# A minibinder for a bacterial CopG family protein

The target is a bacterial ribbon-helix-helix protein of the CopG family, and the sequence used here may represent a single domain of it.

Target sequence: MNVSIGERWETYVEALLKTGRYGSASEIVREGLRLVEEREAKLAALRETIDAAIAEDKWHTMEEVEAQLEADLDAWEAKAAKV

Its binding site comprises two helical stretches and the loop between them, a long surface on which nonpolar side chains are interspersed with charged ones. The binder was an 89-residue miniprotein.

Starting sequence: GYLLNFVMFILKDAASLESLERTKAGRELIKKAAESKSEEAIKEAFRNFLKVNLGAEHGLSEDEVEDFVKENYDLNVDLEKGIISVTPK

Structure prediction before any mutation:
């Protein structure tokens, strides 16, 4: 497959090749695609988290949030104290 | 009031002490912004809270979360009702 990525990225790839860390331009591109794939998966998980919170449609006061945080910290510390 | 419905959902999913401590610090910043009675200050504080907590939870940088949220969601503040909400675009 032949792909044109523009002068900016061609220059960057040439600079990376000069470092000696990569064996080919194709290797650099494949690594970049792997990183894009990883980030897209993280963004999909983020969307699921936000959409689930919106769908739950629950409302809480600041006091309720603070109380729950303190209760969770207390429970976590109690678990850590048991060896 | 009803300022933090989205935060409670995130807290229910928090599993580590580090996550709870970050959430606690973010909550204090939002509380200070709410005392200012400035919608813009409250939005900024809440946006920073989301970036830090959602970024850490999902292994994303703060910039990545900020860009994604701005692109896909609206953050709303209603001072009269005391509501902060997130709605899809």
């Amino acid at each position: 497959m032949n792909v044109s990525i523009g002068e900016r990225w061609e220059t960057y790839v040439e600079a990376l090749l000069k470092t000696g860390r990569y064996g080919s331009a194709s290797e650099i591109v494949r690594e970049g695609l792997r990183l894009v794939e990883e980030r897209e998966a993280k963004l999909a998980a983020l969307r699921e988290t936000i959409d689930a919170a919106i769908a739950e449609d629950k409302w809480h006061t600041m006091e309720e949030v603070e109380a729950q945080l303190e209760a969770d910290l207390d429970a976590w510390e109690a678990k850590a104290a048991k060896v | 009031g009803y300022l933090l419905n989205f935060v409670m959902f995130i807290l229910k999913d928090a599993a580590s002490l580090e996550s709870l401590e970050r959430t606690k610090a973010g909550r204090e910043l939002i509380k200070k912004a709410a005392e200012s009675k400035s919608e813009e200050a409250i939005k900024e504080a809440f946006r920073n809270f989301l970036k830090v907590n959602l970024g850490a939870e999902h292994g994303l940088s703060e910039d990545e979360v900020e860009d994604f949220v701005k692109e896909n969601y609206d953050l709303n503040v209603d001072l009269e009702k005391g509501i902060i909400s997130v709605t899809p675009k």

All structures and binding effects described here were computed, and none has been tested by experiment. Each variant was made from the running best, initially the starting design, and compared with it. Swaps were carried forward only where stated.

## 1. Y73->K

Binder Y73, in the first strand, lay against target I50 and I54 and hydrogen-bonded to D51. With lysine there, affinity was predicted to sink below that of the running best.

The variant could not be placed reliably on the target, so its contacts are unknown. A flexible, charged side chain was probably a poor substitute for an aromatic ring beside the isoleucines.

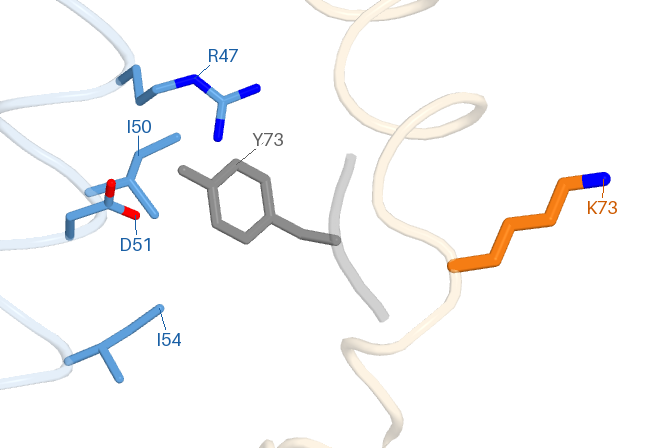
Y73->K laid onto the earlier design's pose, with the old side chain in gray, the new one in orange, and target R47, I50, D51 and I54 in blue. Here and below, any dashes link polar atoms that lie close in one sampled model; the text counts only contacts that most of the models share.

## 2. F6->I/N72->D

Binder F6, in the N-terminal loop, touched target I50 and A53, while N72, in the binder's fourth helix, hydrogen-bonded to target R47. The paired swaps made predicted binding no different.

Isoleucine kept the same partners, aspartate formed a salt bridge with R47, and binder L4 gained a backbone hydrogen bond to target H60. The cost of desolvating the new charge may have offset its attraction, although the swaps' effects cannot be separated.

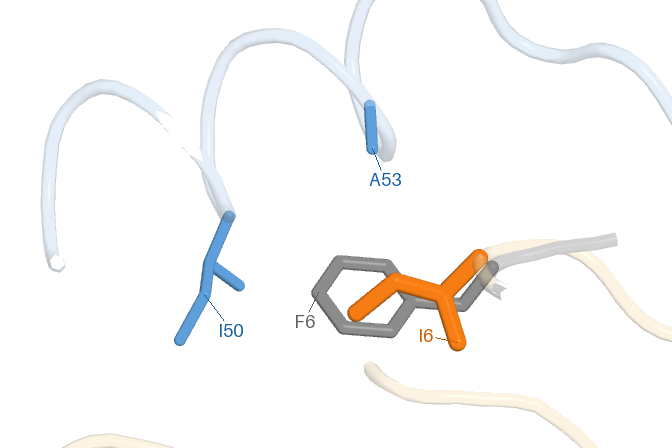
F6->I beside target I50 and A53.

## 3. I30->G

Binder I30, in the second helix, only grazed target M62. Replacing it with glycine gave parity in predicted affinity. Glycine made no lasting contact with the target, which suggests that the original touch had contributed little.

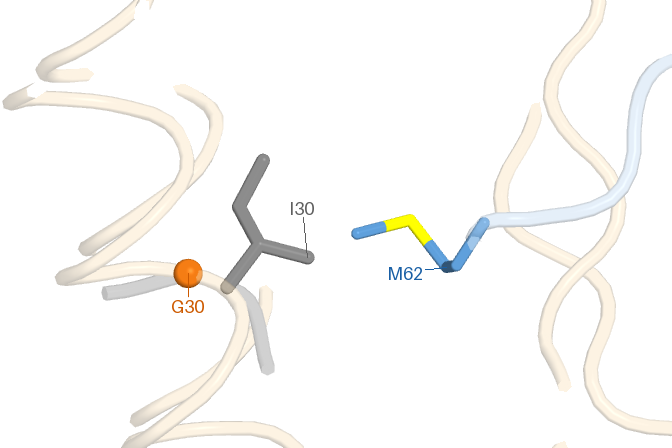
I30->G beside target M62.

## 4. Y2->M

Binder Y2, in the N-terminal loop, rested against target W59. The prediction for methionine was that it did nothing to binding. The new side chain met target I54 instead, perhaps trading one nonpolar contact for another of similar worth.

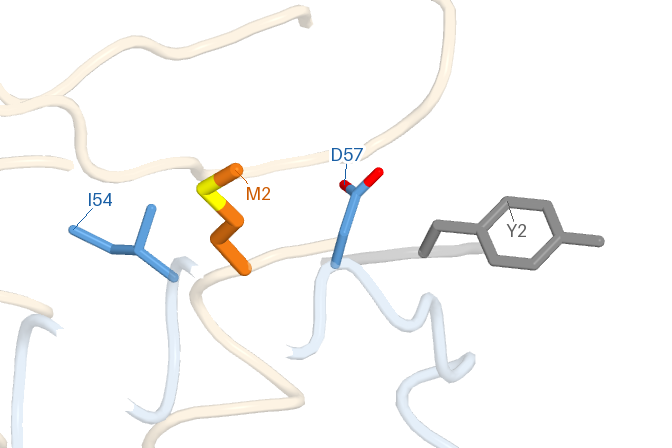
Y2->M with target I54 and D57, the old binder laid onto the new pose.

## 5. G1->E

The binder's first residue, G1, lightly brushed target H60. The G1->E variant's affinity was expected to stay level with the running best. Glutamate found no steady partner and probably faced solvent. The backbone hydrogen bond between binder L4 and target H60 appeared again, without evident benefit.

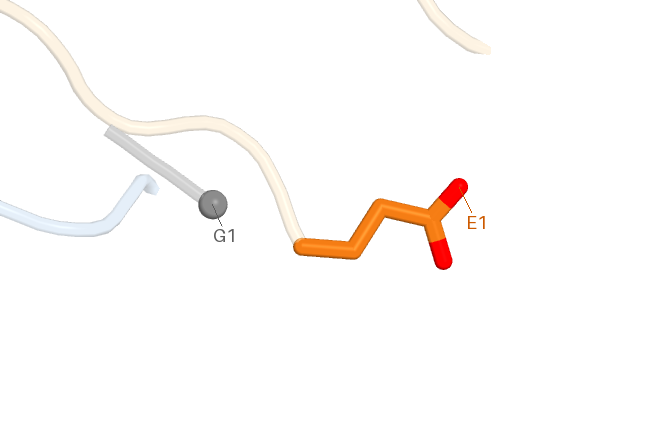
G1->E, with no target residue near enough to be drawn.

## 6. N5->S

Binder N5, also in the N-terminal loop, lay against target K58. Serine left modeled binding unchanged.

It hydrogen-bonded to the backbone of K58 and touched target W59 and H60. Elsewhere, binder F6 reached target I54 and binder K31 reached target M62. The contacts do not explain why these additions brought no advantage.

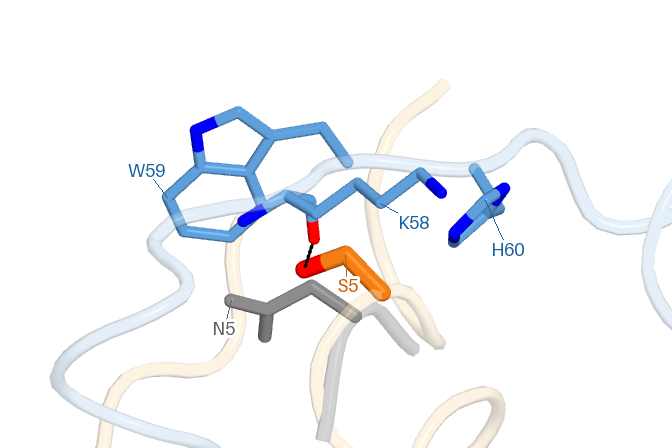
N5->S beside target K58, W59 and H60.

## 7. L17->V

Binder L17, in the second helix, contacted target L73. Shortening it to valine resulted in about the same predicted affinity. Valine settled against target W76, and binder K31 again met target M62. This end of the site seemed to offer alternative nonpolar partners to an aliphatic side chain.

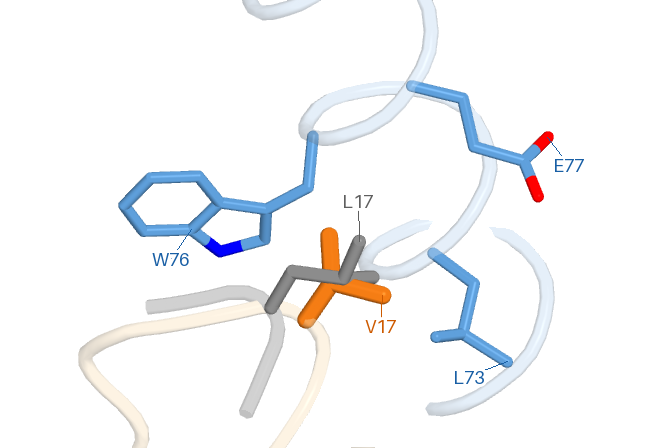
L17->V beside target L73, W76 and E77.

## 8. V86->L

Binder V86, in the second strand, sat against target I54. Leucine was predicted to have no appreciable effect on binding. Although larger, it only skimmed target I50 and I54, so its extra length apparently brought no closer fit.

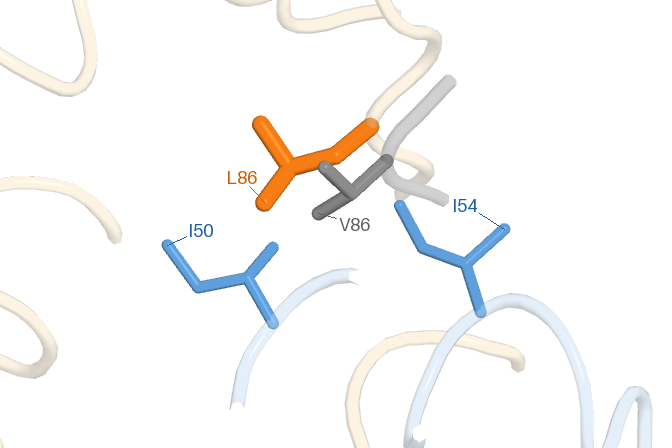
V86->L beside target I50 and I54.

## 9. R27->L

Binder R27, in the second helix, lay along target M62 and E66 and formed a salt bridge with the latter. The R27->L variant's predicted affinity rose above that of the running best, and the swap was carried forward.

Leucine nestled against target V65. The binder's N-terminal loop also engaged the target, with Y2 and L4 forming backbone-to-backbone hydrogen bonds to target M62 and H60, respectively, and binder L3 touching target T61. A compact nonpolar residue may have suited V65 and let that loop settle, together outweighing the lost salt bridge.

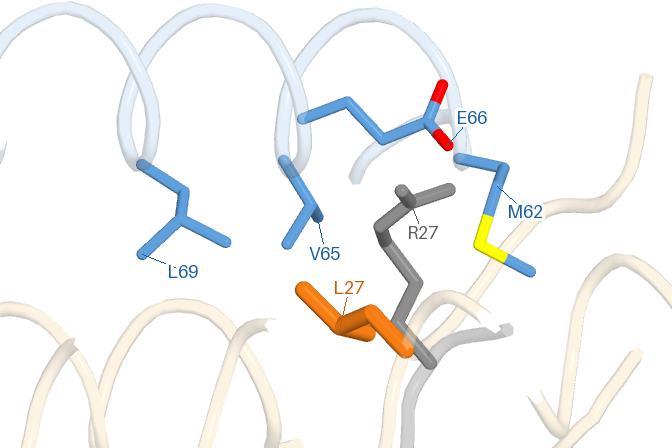
R27->L beside target M62, V65, E66 and L69.

## 10. D13->M

Binder D13, in the first helix, had no persistent contact with the target. Methionine made computed binding no different.

It reached target T49. Binder F9 also gained contact with target A52 and binder L27 with target E66, while binder H58 hydrogen-bonded to the backbone of target A45. These additions were apparently too modest to matter in this background.

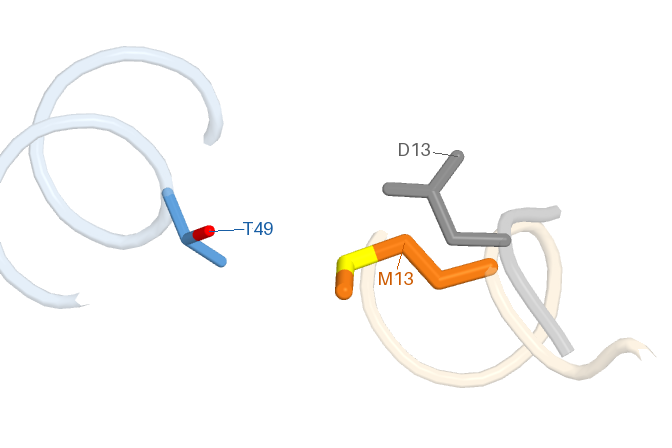
D13->M beside target T49.

## 11. N5->W

In the running best, binder N5 now leaned on target W59. Swapping it for tryptophan gave parity in predicted affinity. The indole touched target A53 instead. Since both small serine and bulky tryptophan had been tolerated, this position probably placed few demands on its side chain.

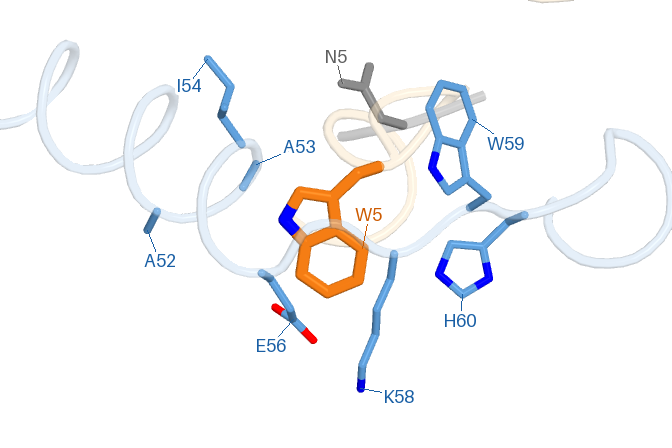
N5->W among target A52, A53, I54, E56, K58, W59 and H60.

## 12. Y2->F

Binder Y2 now held target M62 through a hydrogen bond between their backbones. The prediction for phenylalanine was no change in binding. The bond persisted, as is reasonable for an interaction that did not involve the tyrosine hydroxyl.

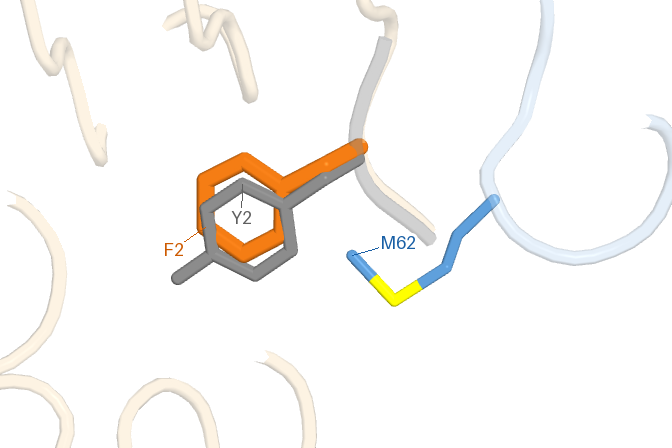
Y2->F beside target M62.

## 13. L4->F

Binder L4 shared a backbone hydrogen bond with target H60 and touched target M62. The L4->F variant's modeled affinity stayed level with the running best. Phenylalanine preserved both interactions, suggesting that there was room for a ring but little to gain from one.

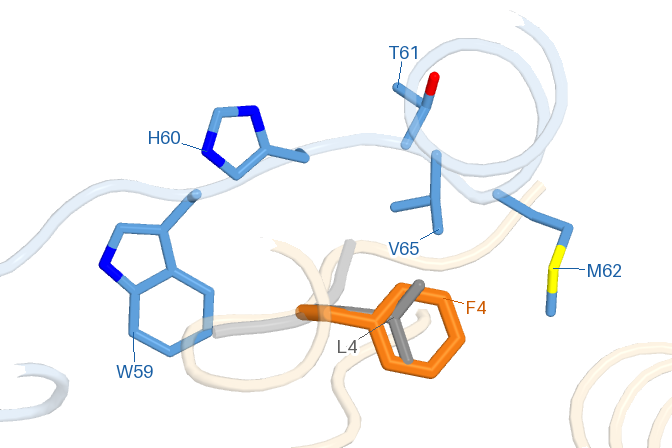
L4->F beside target W59, H60, T61, M62 and V65.

## 14. F6->I/Y73->F

Binder F6 contacted target I50 and A53, while binder Y73 covered target I50 and I54 and hydrogen-bonded to D51. Together the swaps made predicted binding stronger, and both were carried forward.

Binder I6 kept the old partners. F73 gave up the hydrogen bond, stayed against the isoleucines and added target R47. Elsewhere, binder M8, F9 and L27 gained contacts with target E64, A52 and E66, respectively.

The tyrosine hydroxyl may have cost more to bury than its hydrogen bond repaid. A preference for a nonpolar ring would also fit the predicted loss with lysine. However, F6->I had previously been tried only alongside N72->D, so neither of the present swaps can be credited alone.

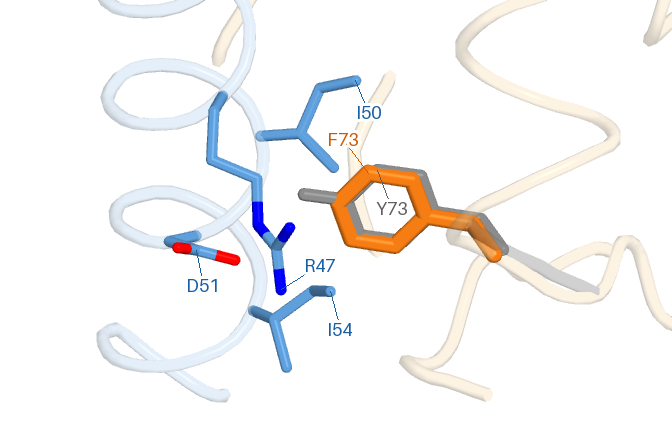
Y73->F beside target R47, I50, D51 and I54.

## 15. L20->K

Binder L20, in the second helix, sat among target L69, D72, L73 and W76. Swapping it for lysine led to a loss of predicted affinity.

Lysine formed a salt bridge with D72 but left the leucines and the tryptophan, and binder V86 lost contact with target I50. The ion pair probably could not compensate for the nonpolar packing given up.

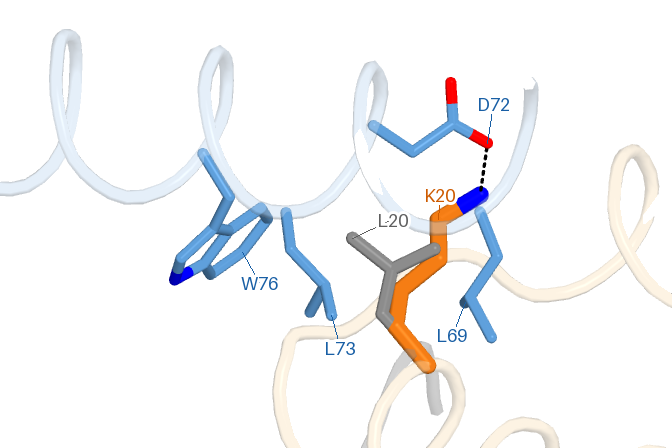
L20->K beside target L69, D72, L73 and W76.

## 16. L11->G/A15->S

Binder L11, in the first helix, rested on target Q68 and L69, and A15, in the following loop, just reached target W76. This pair of swaps was predicted to reduce binding.

Glycine only brushed target Q68 and D72, and serine had no stable partner. Binder M8 moved from target H60, E64 and V65 to T49 and A53, while binder V7 met H60. Removing the leucine may have emptied part of the interface and loosened the helix, though a contribution from serine cannot be excluded.

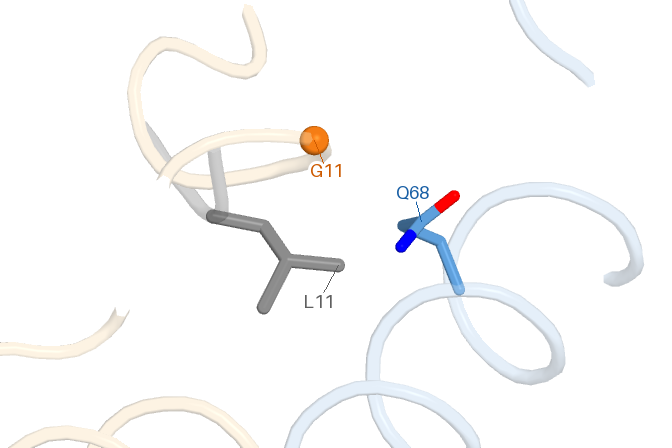
L11->G with target Q68, the old binder laid onto the new pose.

## 17. D13->M

Binder D13 still lacked a steady target partner in a running best that now included F6->I/Y73->F. The D13->M variant's computed affinity rose above that design's, and the swap was carried forward.

Methionine again lay against target T49, plausibly covering its methyl group. The same contact had brought no predicted gain in variant 10. Its value may therefore have depended on the intervening swaps, but the contacts do not show how.

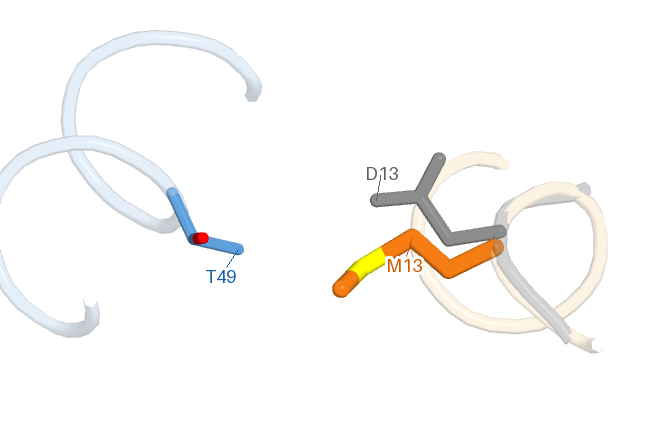
D13->M beside target T49.

## 18. S16->N

Binder S16, in the loop before the second helix, made glancing contact with target W76. Asparagine made predicted binding no different. It touched W76 just as lightly, consistent with a position at the rim of the interface.

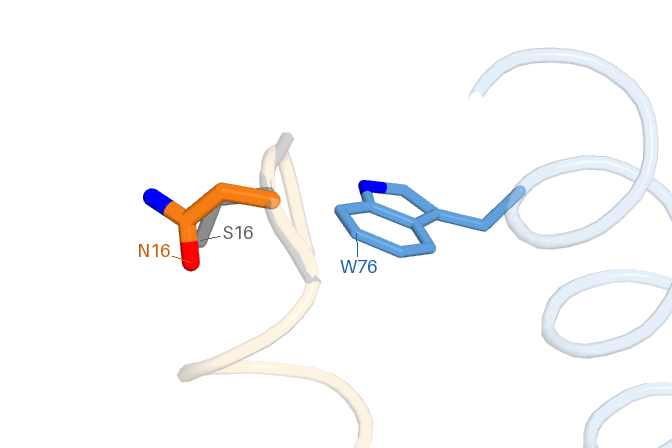
S16->N beside target W76.

## 19. E64->D

Binder E64, in the fourth helix, lay alongside target R39. Shortening it to aspartate gave parity in predicted affinity. Aspartate formed a salt bridge with R39, but at this edge of the site, competition from water probably limited its value.

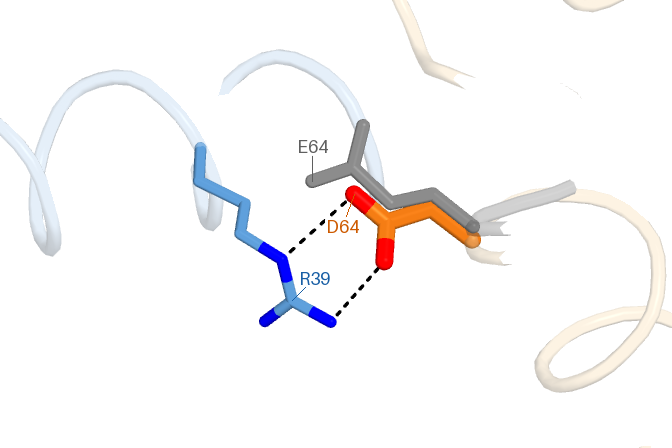
E64->D beside target R39.

## The resulting design

The best design overall was variant 17, which carried F6->I/D13->M/R27->L/Y73->F. It was predicted to bind far better than the starting design, and its interface was modeled with confidence.

Final sequence: GYLLNIVMFILKMAASLESLERTKAGLELIKKAAESKSEEAIKEAFRNFLKVNLGAEHGLSEDEVEDFVKENFDLNVDLEKGIISVTPK

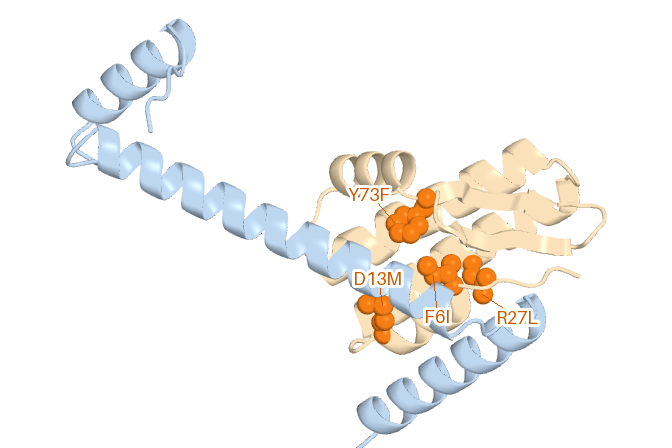
The whole final complex, with the target in pale blue, the binder in pale orange, and side chains that differ from the start as orange spheres.

## What this target wants from a binder

The predictions favor nonpolar coverage of both target helices. On the first, target I50, A53 and I54 were best served by the combination of isoleucine at binder position 6 and phenylalanine at 73, supported by binder F9, V86 and P88. In that setting, methionine at binder position 13 was favored against target T49. Binder L54, L60, V65 and F68 surrounded target L46, although these positions were never varied.

Along the second target helix, the predictions favor leucine at binder position 27 against target V65, and at position 20 against target L73 and W76. They also support keeping binder L11 against target L69, with less certainty because it was changed only in a pair. Between the helices, the binder's N-terminal loop followed target W59 to M62 and bonded to the backbone of H60, tolerating different side chains at binder positions 1, 2, 4 and 5.

The predictions argue against lysine at binder positions 20 and 73, and probably against glycine at 11. They give little reason to pursue salt bridges for their own sake, since new ones to target R39, R47 and D72 accompanied either no change or a loss. Where a charged target residue borders a nonpolar patch, they favor a side chain that fits the patch.